Edits to a minibinder against an S100 protein

The binder covered a mostly helical surface of protein S100, where nonpolar side chains lay between charged and polar edges. The starting design, 93 residues long, laid its first and third helices and a loop across that surface. All structures were predicted, and each reported effect rested on a computed assessment of the interface rather than a measurement.

Target: QVKMSPTQMESCMETVVNIFHQYSVRQDHFDKLSKKEMSQLVHKQFPNWLKEQKNPKAIEELFKQLDQDQDNQLSFGEFMVFICKLTIATHEHIHQEGDDGHAHHQH

Starting design: SAKLSEDEILSKVSNAFNAAVDAVNKANGGKGRARNFDEIDPSPENQEIVRAAFEEPLLGDPEEVKDPRLLLVALFVIALAQYYFYWRRRRAQ

Folding the sequences together gives this model.
Amino acid sequence: QVKMSPTQMESCMETVVNIFHQYSVRQDHFDKLSKKEMSQLVHKQFPNWLKEQKNPKAIEELFKQLDQDQDNQLSFGEFMVFICKLTIATHEHIHQEGDDGHAHHQH
Amino acid sequence: SAKLSEDEILSKVSNAFNAAVDAVNKANGGKGRARNFDEIDPSPENQEIVRAAFEEPLLGDPEEVKDPRLLLVALFVIALAQYYFYWRRRRAQ
């Protein structure tokens, strides 16, 4: 190894960027995700989120909510809104299931 | 209210990306006008403009940033956007 290793957070950020571009470049539009590409990404990378949705149109509805400029493509910024949504949901899930349910000390 | 909804937090994230595009376009006098965040040239100058443009929509209200969800999301999305420009500069071009 001739270079400094990235931190875990740096690796996480690189992975997010790499995954976005893995699906956006090879299928349709350069640097944007089509509906089909987003569906492929969600099925492969977020199967647990998809399982929890219970709605067979969950990906279509998500795409519609994220596609603010209504060009049927998702920019990186629009994709990041989805990532933030999942981060919030994960944070809430950890507090609901990873906590033993005891009240915190007040002090 | 002091507690933001999930939708309000996500709107702030979307607003930050739009503010960054607007700030870069304004600073560059319309040269190579970017239509979205991905079209911003990843120069160090633009990267600093983007960092500054994220601060107001995400961290500009001291009462709102007491919400740990907003603070977490704001710090994460700022860091990720900064890394995105670094990553784009590192690509062989």

Each variant was compared with the parent sequence, meaning the best design up to that point.

The first variant was L10I+L80I+Y84M. Binder Leu10 had rested on target Val81, Cys84 and Lys85, Leu80 on target Met13, Val16, Phe76 and Met80, and Tyr84 on target Val17 and Phe76. The variant was predicted to engage the target less tightly than the parent sequence. It had no reliable pose. Isoleucine branches nearer the backbone than leucine and may have fitted these sites poorly.

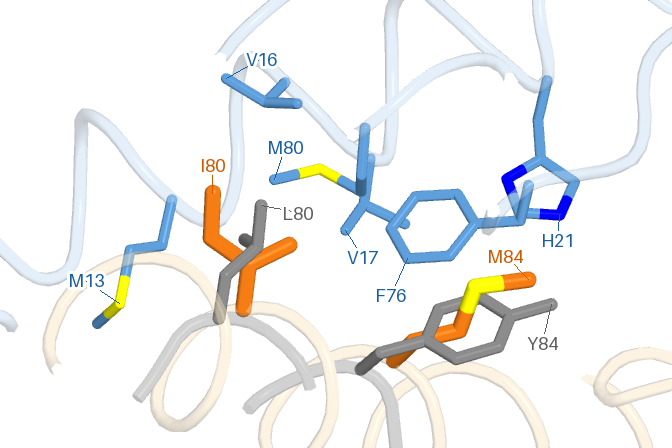
L80I+Y84M near target Met13, Val17, Phe76 and Met80, with old side chains gray, new ones orange and target residues blue. Each close-up shows one of several predicted models, with close polar atoms joined by dashes; the text counts only contacts that most of the models share.

F17Y+L80M+Y84T revisited binder Leu80 and Tyr84 and altered Phe17, which had lain against target Gly77 and Met80. These edits left predicted binding about as it was. Tyr17 kept only Gly77, the binder's new Met80 held target Met13, Val16 and Met80, and Thr84 made no lasting contact. Binder Ile9 and Val77 lost contacts while Val13, Phe76 and Tyr83 gained some, perhaps balancing the losses. The variant was not kept.

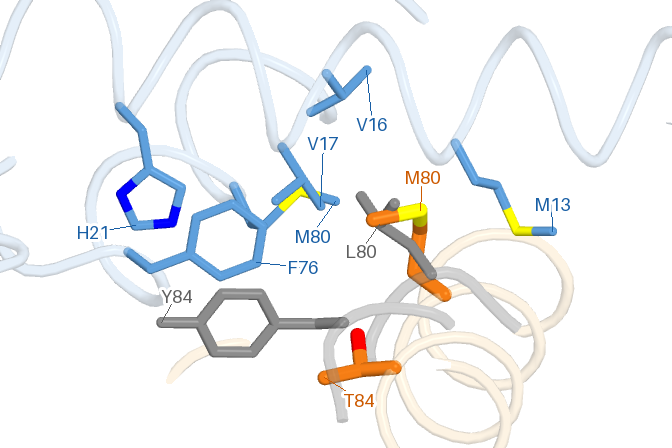
L80M+Y84T beside target Met13, Val16, Val17 and Met80.

L10W+F76M+W87F changed binder Leu10, on the target's Val81 patch, Phe76, on target Met9 and Ile83, and Trp87, on target Val17 and His21. Predicted binding moved downward. The placement became uncertain, possibly because tryptophan was too bulky for the leucine's site.

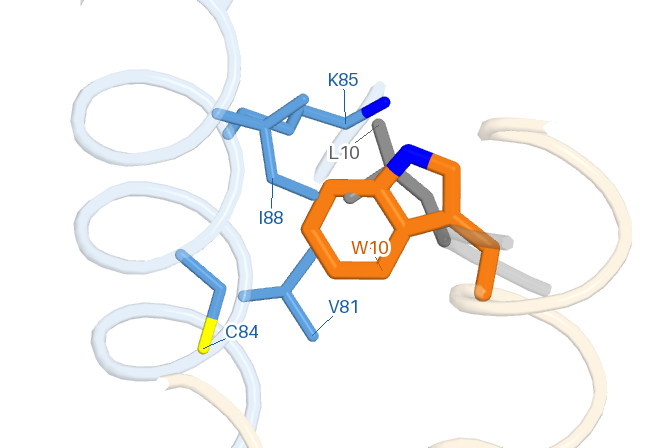
L10W with target Val81, Cys84, Lys85 and Ile88.

D38V+W87H replaced binder Trp87 again, along with loop residue Asp38, which had touched target Phe76 and hydrogen-bonded to its backbone. The prediction was a setback. No dependable complex emerged. Valine's side chain cannot form that bond, and histidine offers Val17 less nonpolar surface, so either edit might have mattered.

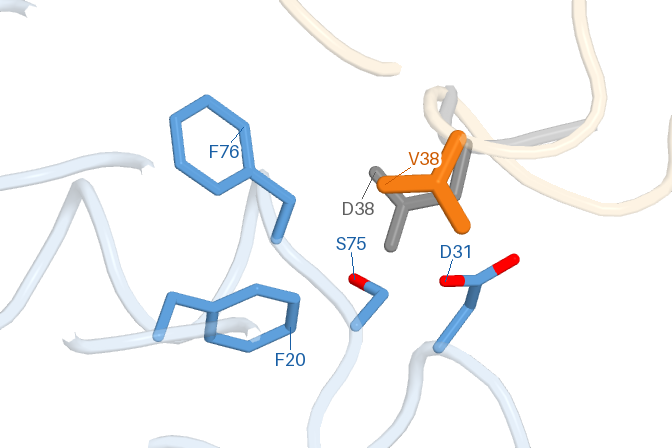
D38V laid onto the parent's pose, near target Ser75 and Phe76.

In I9L+R69Y+L72R, binder Ile9 had packed against target Ile88, Arg69 had grazed target Ile88, His91 and Glu92, and Leu72 had brushed target Thr87. Versus the parent sequence, the variant was expected to bind worse. Its pose was unresolved, and the light original contacts offered little explanation.

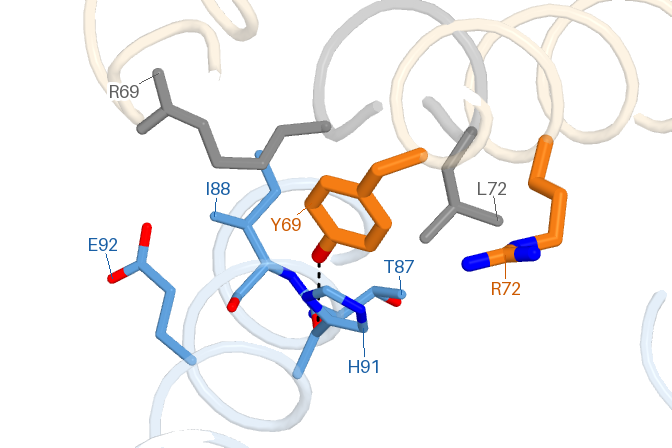
R69Y+L72R facing target Thr87, Ile88, His91 and Glu92.

L10E+S14T+Y83R altered binder Leu10 on its Val81 patch, Ser14, hydrogen-bonded to target Gln68, and Tyr83, which had lain on target Met13 and Glu14 and hydrogen-bonded to the latter. This binder was modelled as holding the target less tightly than the parent sequence. It found no settled position. Putting charges against Val81 and Met13 may have cost the burial of those nonpolar surfaces.

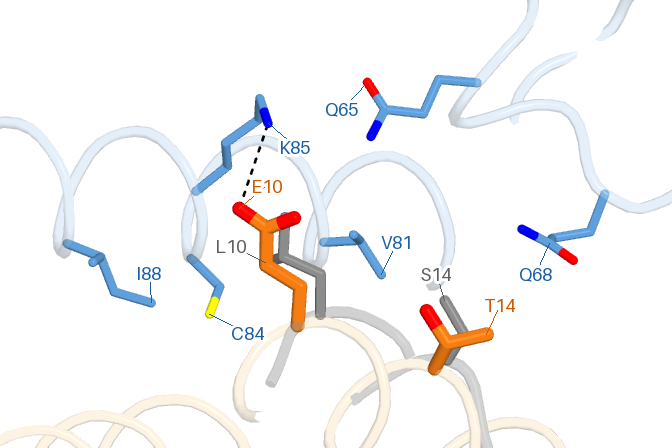
L10E+S14T near target Gln68, Val81, Cys84 and Lys85.

E6I+L72M+F76D changed binder Glu6, which had paired with target Lys85 and touched Ile88, plus Leu72 by target Thr87 and Phe76 on target Met9 and Ile83. The edits weakened computed binding. No trustworthy pose remained, plausibly because a salt bridge was removed and a carboxylate faced nonpolar side chains.

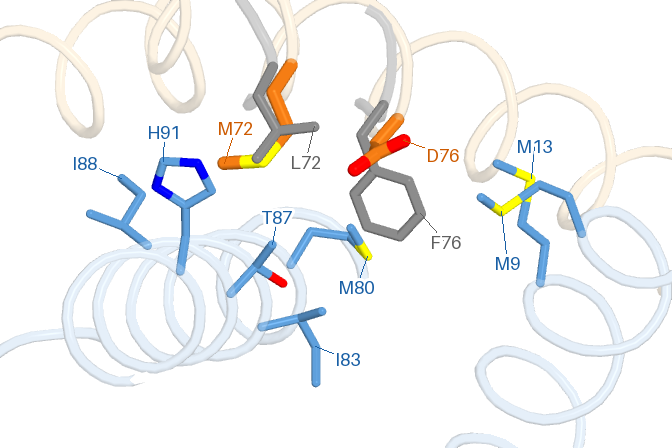
F76D+L72M beside target Met9, Ile83 and Thr87.

L10N+R69S took away binder Leu10, on target Val81, Cys84 and Lys85, and Arg69, at the fringe near target Glu92. The direction for predicted binding was downward. The binder could not be placed with confidence. Every variant replacing Leu10 had now fared worse, suggesting a preference for leucine, though none changed it alone.

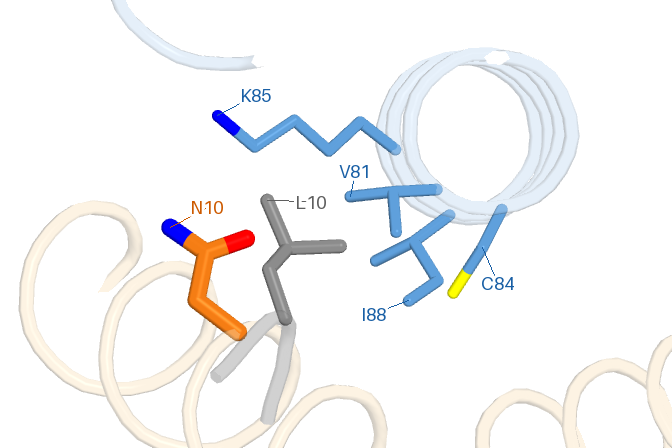
L10N with target Val81, Cys84 and Lys85.

S14E+L80W+Y83V edited binder Ser14, the partner of target Gln68, and Leu80 and Tyr83, both on target Met13. It was a setback in the prediction. The arrangement was again unclear. Tryptophan may have crowded a site that had accepted flexible methionine, and valine may have been too short to cover Met13.

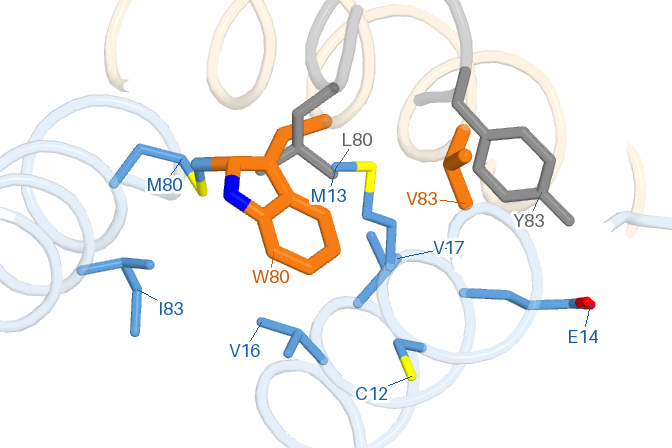
L80W+Y83V near target Met13, Glu14, Val16 and Met80.

S14W+V73E+F76K replaced binder Ser14 by target Gln68, Val73 on target Cys84 and Ile88, and Phe76 on target Met9 and Ile83. It was predicted to bind worse than the parent sequence. No convincing pose was found, perhaps because the charges at 73 and 76 would have had to shed water against nonpolar surface.

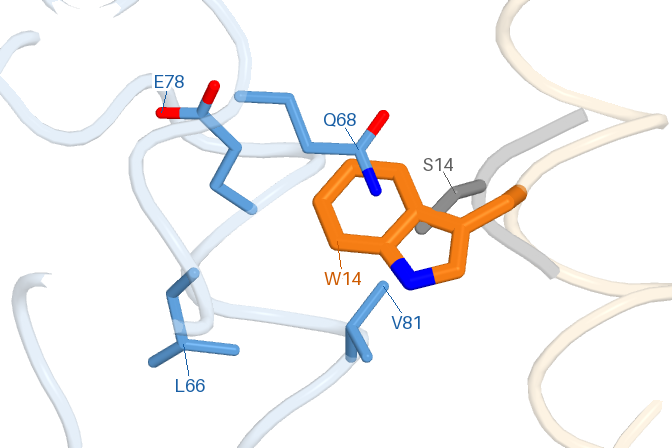
S14W beside target Leu66, Gln68 and Val81.

K3R+E8Q+S14R combined edits at binder Lys3 and Glu8, neither in regular contact with the target, with another at Ser14, the hydrogen-bond partner of target Gln68. The variant was predicted to engage the target more tightly and became the parent sequence. Arg3 formed a salt bridge with target Glu92, Arg14 lay along target Gln68 and Val81, and Gln8 stayed out of contact. Binder Phe76 also reached target Cys12. Arginine's long, flexible stem may have covered Val81 in a way that threonine, glutamate and tryptophan could not, although the new charge pair could also have contributed.

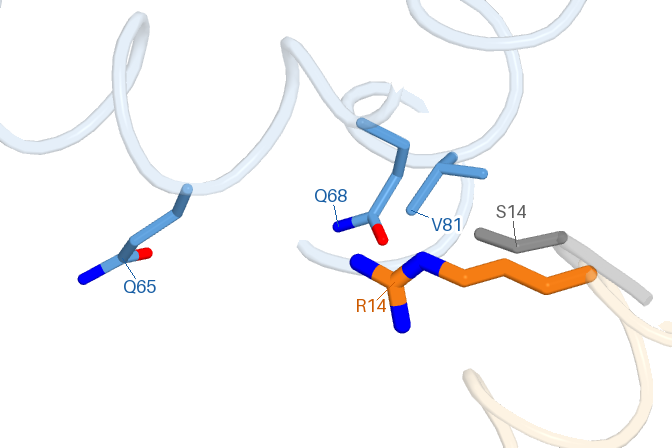
S14R with target Gln65, Gln68 and Val81.

In V13E+D38A+E39R, binder Val13 had touched target Cys84, while loop residues Asp38 and Glu39 had rested on target Ser75 and Phe30, respectively. These edits greatly weakened predicted binding. The pose lost its definition. A charge against Cys84 was one possible cause, and removing both acidic side chains from the loop was another.

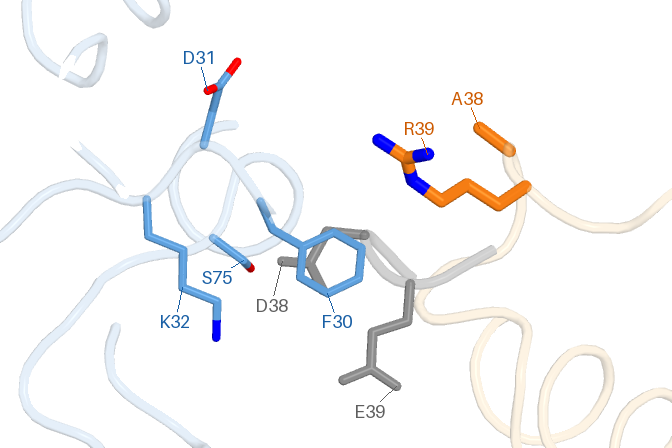
D38A+E39R laid onto the parent's pose, near target Phe30, Lys32 and Ser75.

F76L+Y83M+W87M exchanged aromatic residues along the binder's third helix. In this parent, Phe76 had touched target Met9, Cys12, Met13 and Ile83, Tyr83 target Met13, Glu14 and Val17, and Trp87 target Val17 and His21. Predicted binding moved sharply upward, and the variant became the parent sequence. Leu76 sat on target Met13 and Thr87, Met83 on target Glu10, Met13, Glu14 and Val17, and Met87 on target Glu14 and Val17. Binder Tyr84 regained target Val17. Slimmer nonpolar chains may have let the helix settle better than rigid rings did. No edit could be credited alone, and earlier variants containing F76M, Y83V or W87F showed that trimming did not always suffice.

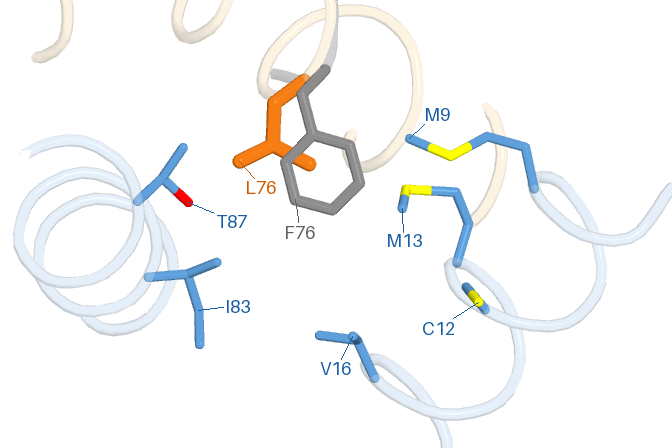
F76L among target Met9, Cys12, Met13, Ile83 and Thr87.

R3N+A79V+M87E changed binder Arg3, by then without a persistent target contact, Ala79, against target Met13, and Met87, on target Glu14 and Val17. The computed result was a large setback. No credible pose survived. Glu87 might have repelled target Glu14, and valine might have crowded Met13.

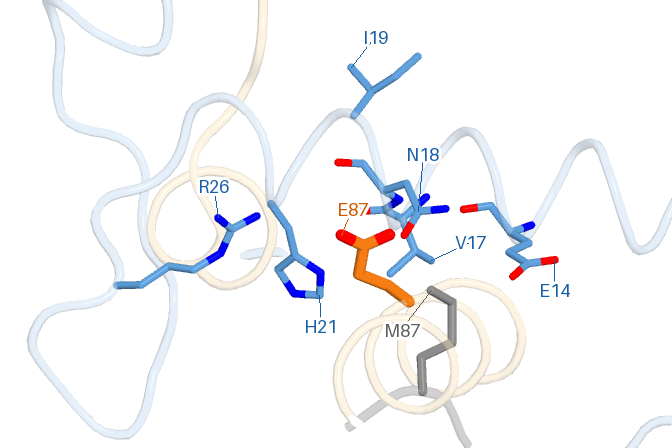
M87E laid onto the parent's pose, near target Glu14, Val17 and His21.

Y86R+R88Q altered binder Tyr86, which had no regular target contact, and Arg88, which had only skimmed target Phe30. This variant was expected to bind better and replaced the parent sequence. Gln88 hydrogen-bonded to target His21, Arg86 made no lasting contact, and binder Val13 lost its contact with target Cys84. A neutral amide can donate or accept a hydrogen bond, which plausibly suited histidine, though an indirect effect of Arg86 remained possible.

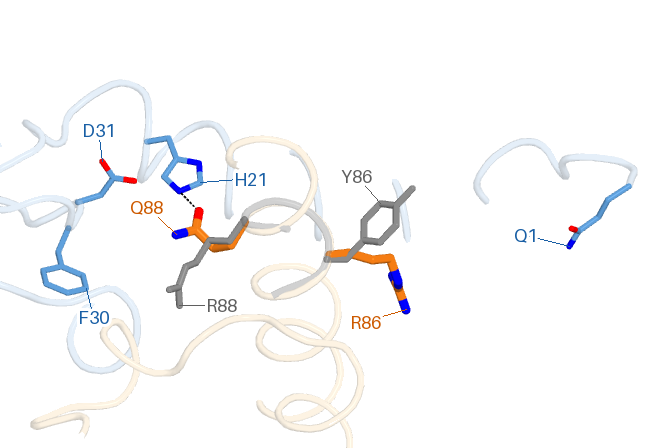
R88Q+Y86R with target His21, Phe30 and Asp31.

In F37Y+L72N+R91I, binder Phe37 had packed on target Met80, and Leu72 now lay on target Thr87 and His91. Binder Arg91 had touched target His21 and paired with Asp31, despite the like charge of target Arg26 nearby. The variant was predicted to engage the target far less tightly than the parent sequence. Its placement was unreliable. Losing the salt bridge and making nonpolar contacts more polar could each have contributed.

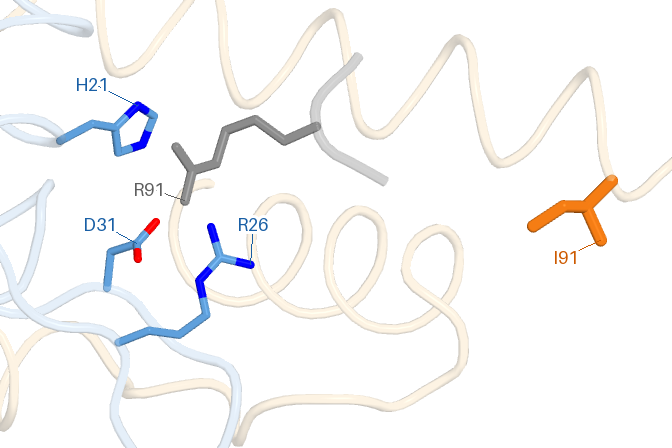
R91I laid onto the parent's pose, near target His21, Arg26 and Asp31.

K26A+Q47E changed binder Lys26 in the first helix and Gln47 in the second, neither in steady contact with the target. The edits left modelled binding essentially unchanged and were not kept. Binder Val77 picked up target Met80, but both new residues stayed off the interface, which probably explained the indifference.

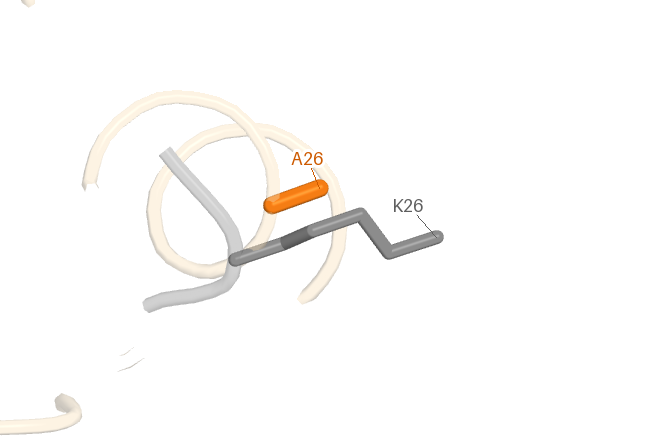
K26A, with no target residue close enough to be drawn.

The best design carried K3R+E8Q+S14R+F76L+Y83M+Y86R+W87M+R88Q. Its predicted binding was far better than that of the starting design, and its interface was modelled with confidence.

Final design: SARLSEDQILSKVRNAFNAAVDAVNKANGGKGRARNFDEIDPSPENQEIVRAAFEEPLLGDPEEVKDPRLLLVALLVIALAQMYFRMQRRRAQ

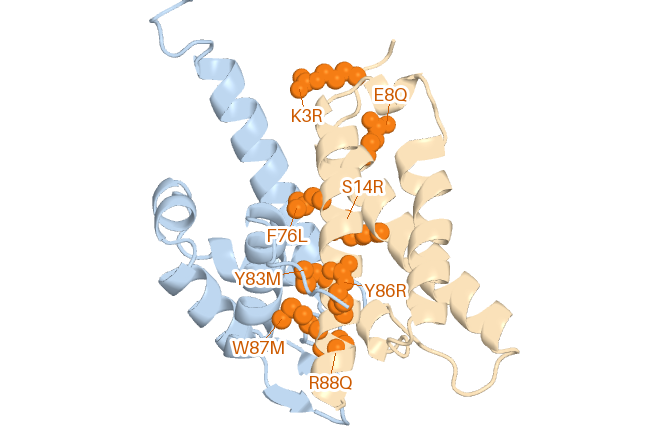
The final complex, with the target pale blue, the binder pale orange and side chains that differ from the start as orange spheres.

The predictions favored a nonpolar, largely aliphatic face against the target's Met13, Val16, Val17 and Met80, supplied by binder Leu76, Ala79, Leu80, Met83 and Met87. Binder Ile9, Leu10, Leu72 and Val73 covered the target stretch from Val81 to His91, while Phe17 and Phe37 met target Met80. At the edges, the favored design placed Arg14 along target Gln68 and Val81, Gln88 at target His21, and loop residues Asp38 and Glu39 at target Ser75 and Phe30. It also paired binder Glu6 with target Lys85, and binder Arg69, Arg90 and Arg91 with target Glu92, Glu14 and Asp31, respectively.

The predictions disfavored variants that put charges at binder positions 10, 13, 73, 76, 83 or 87, put tryptophan or isoleucine at 10 or 80, or removed Asp38 or the salt bridges of Glu6 and Arg91. Because edits always came in groups, these preferences were inferences from combinations.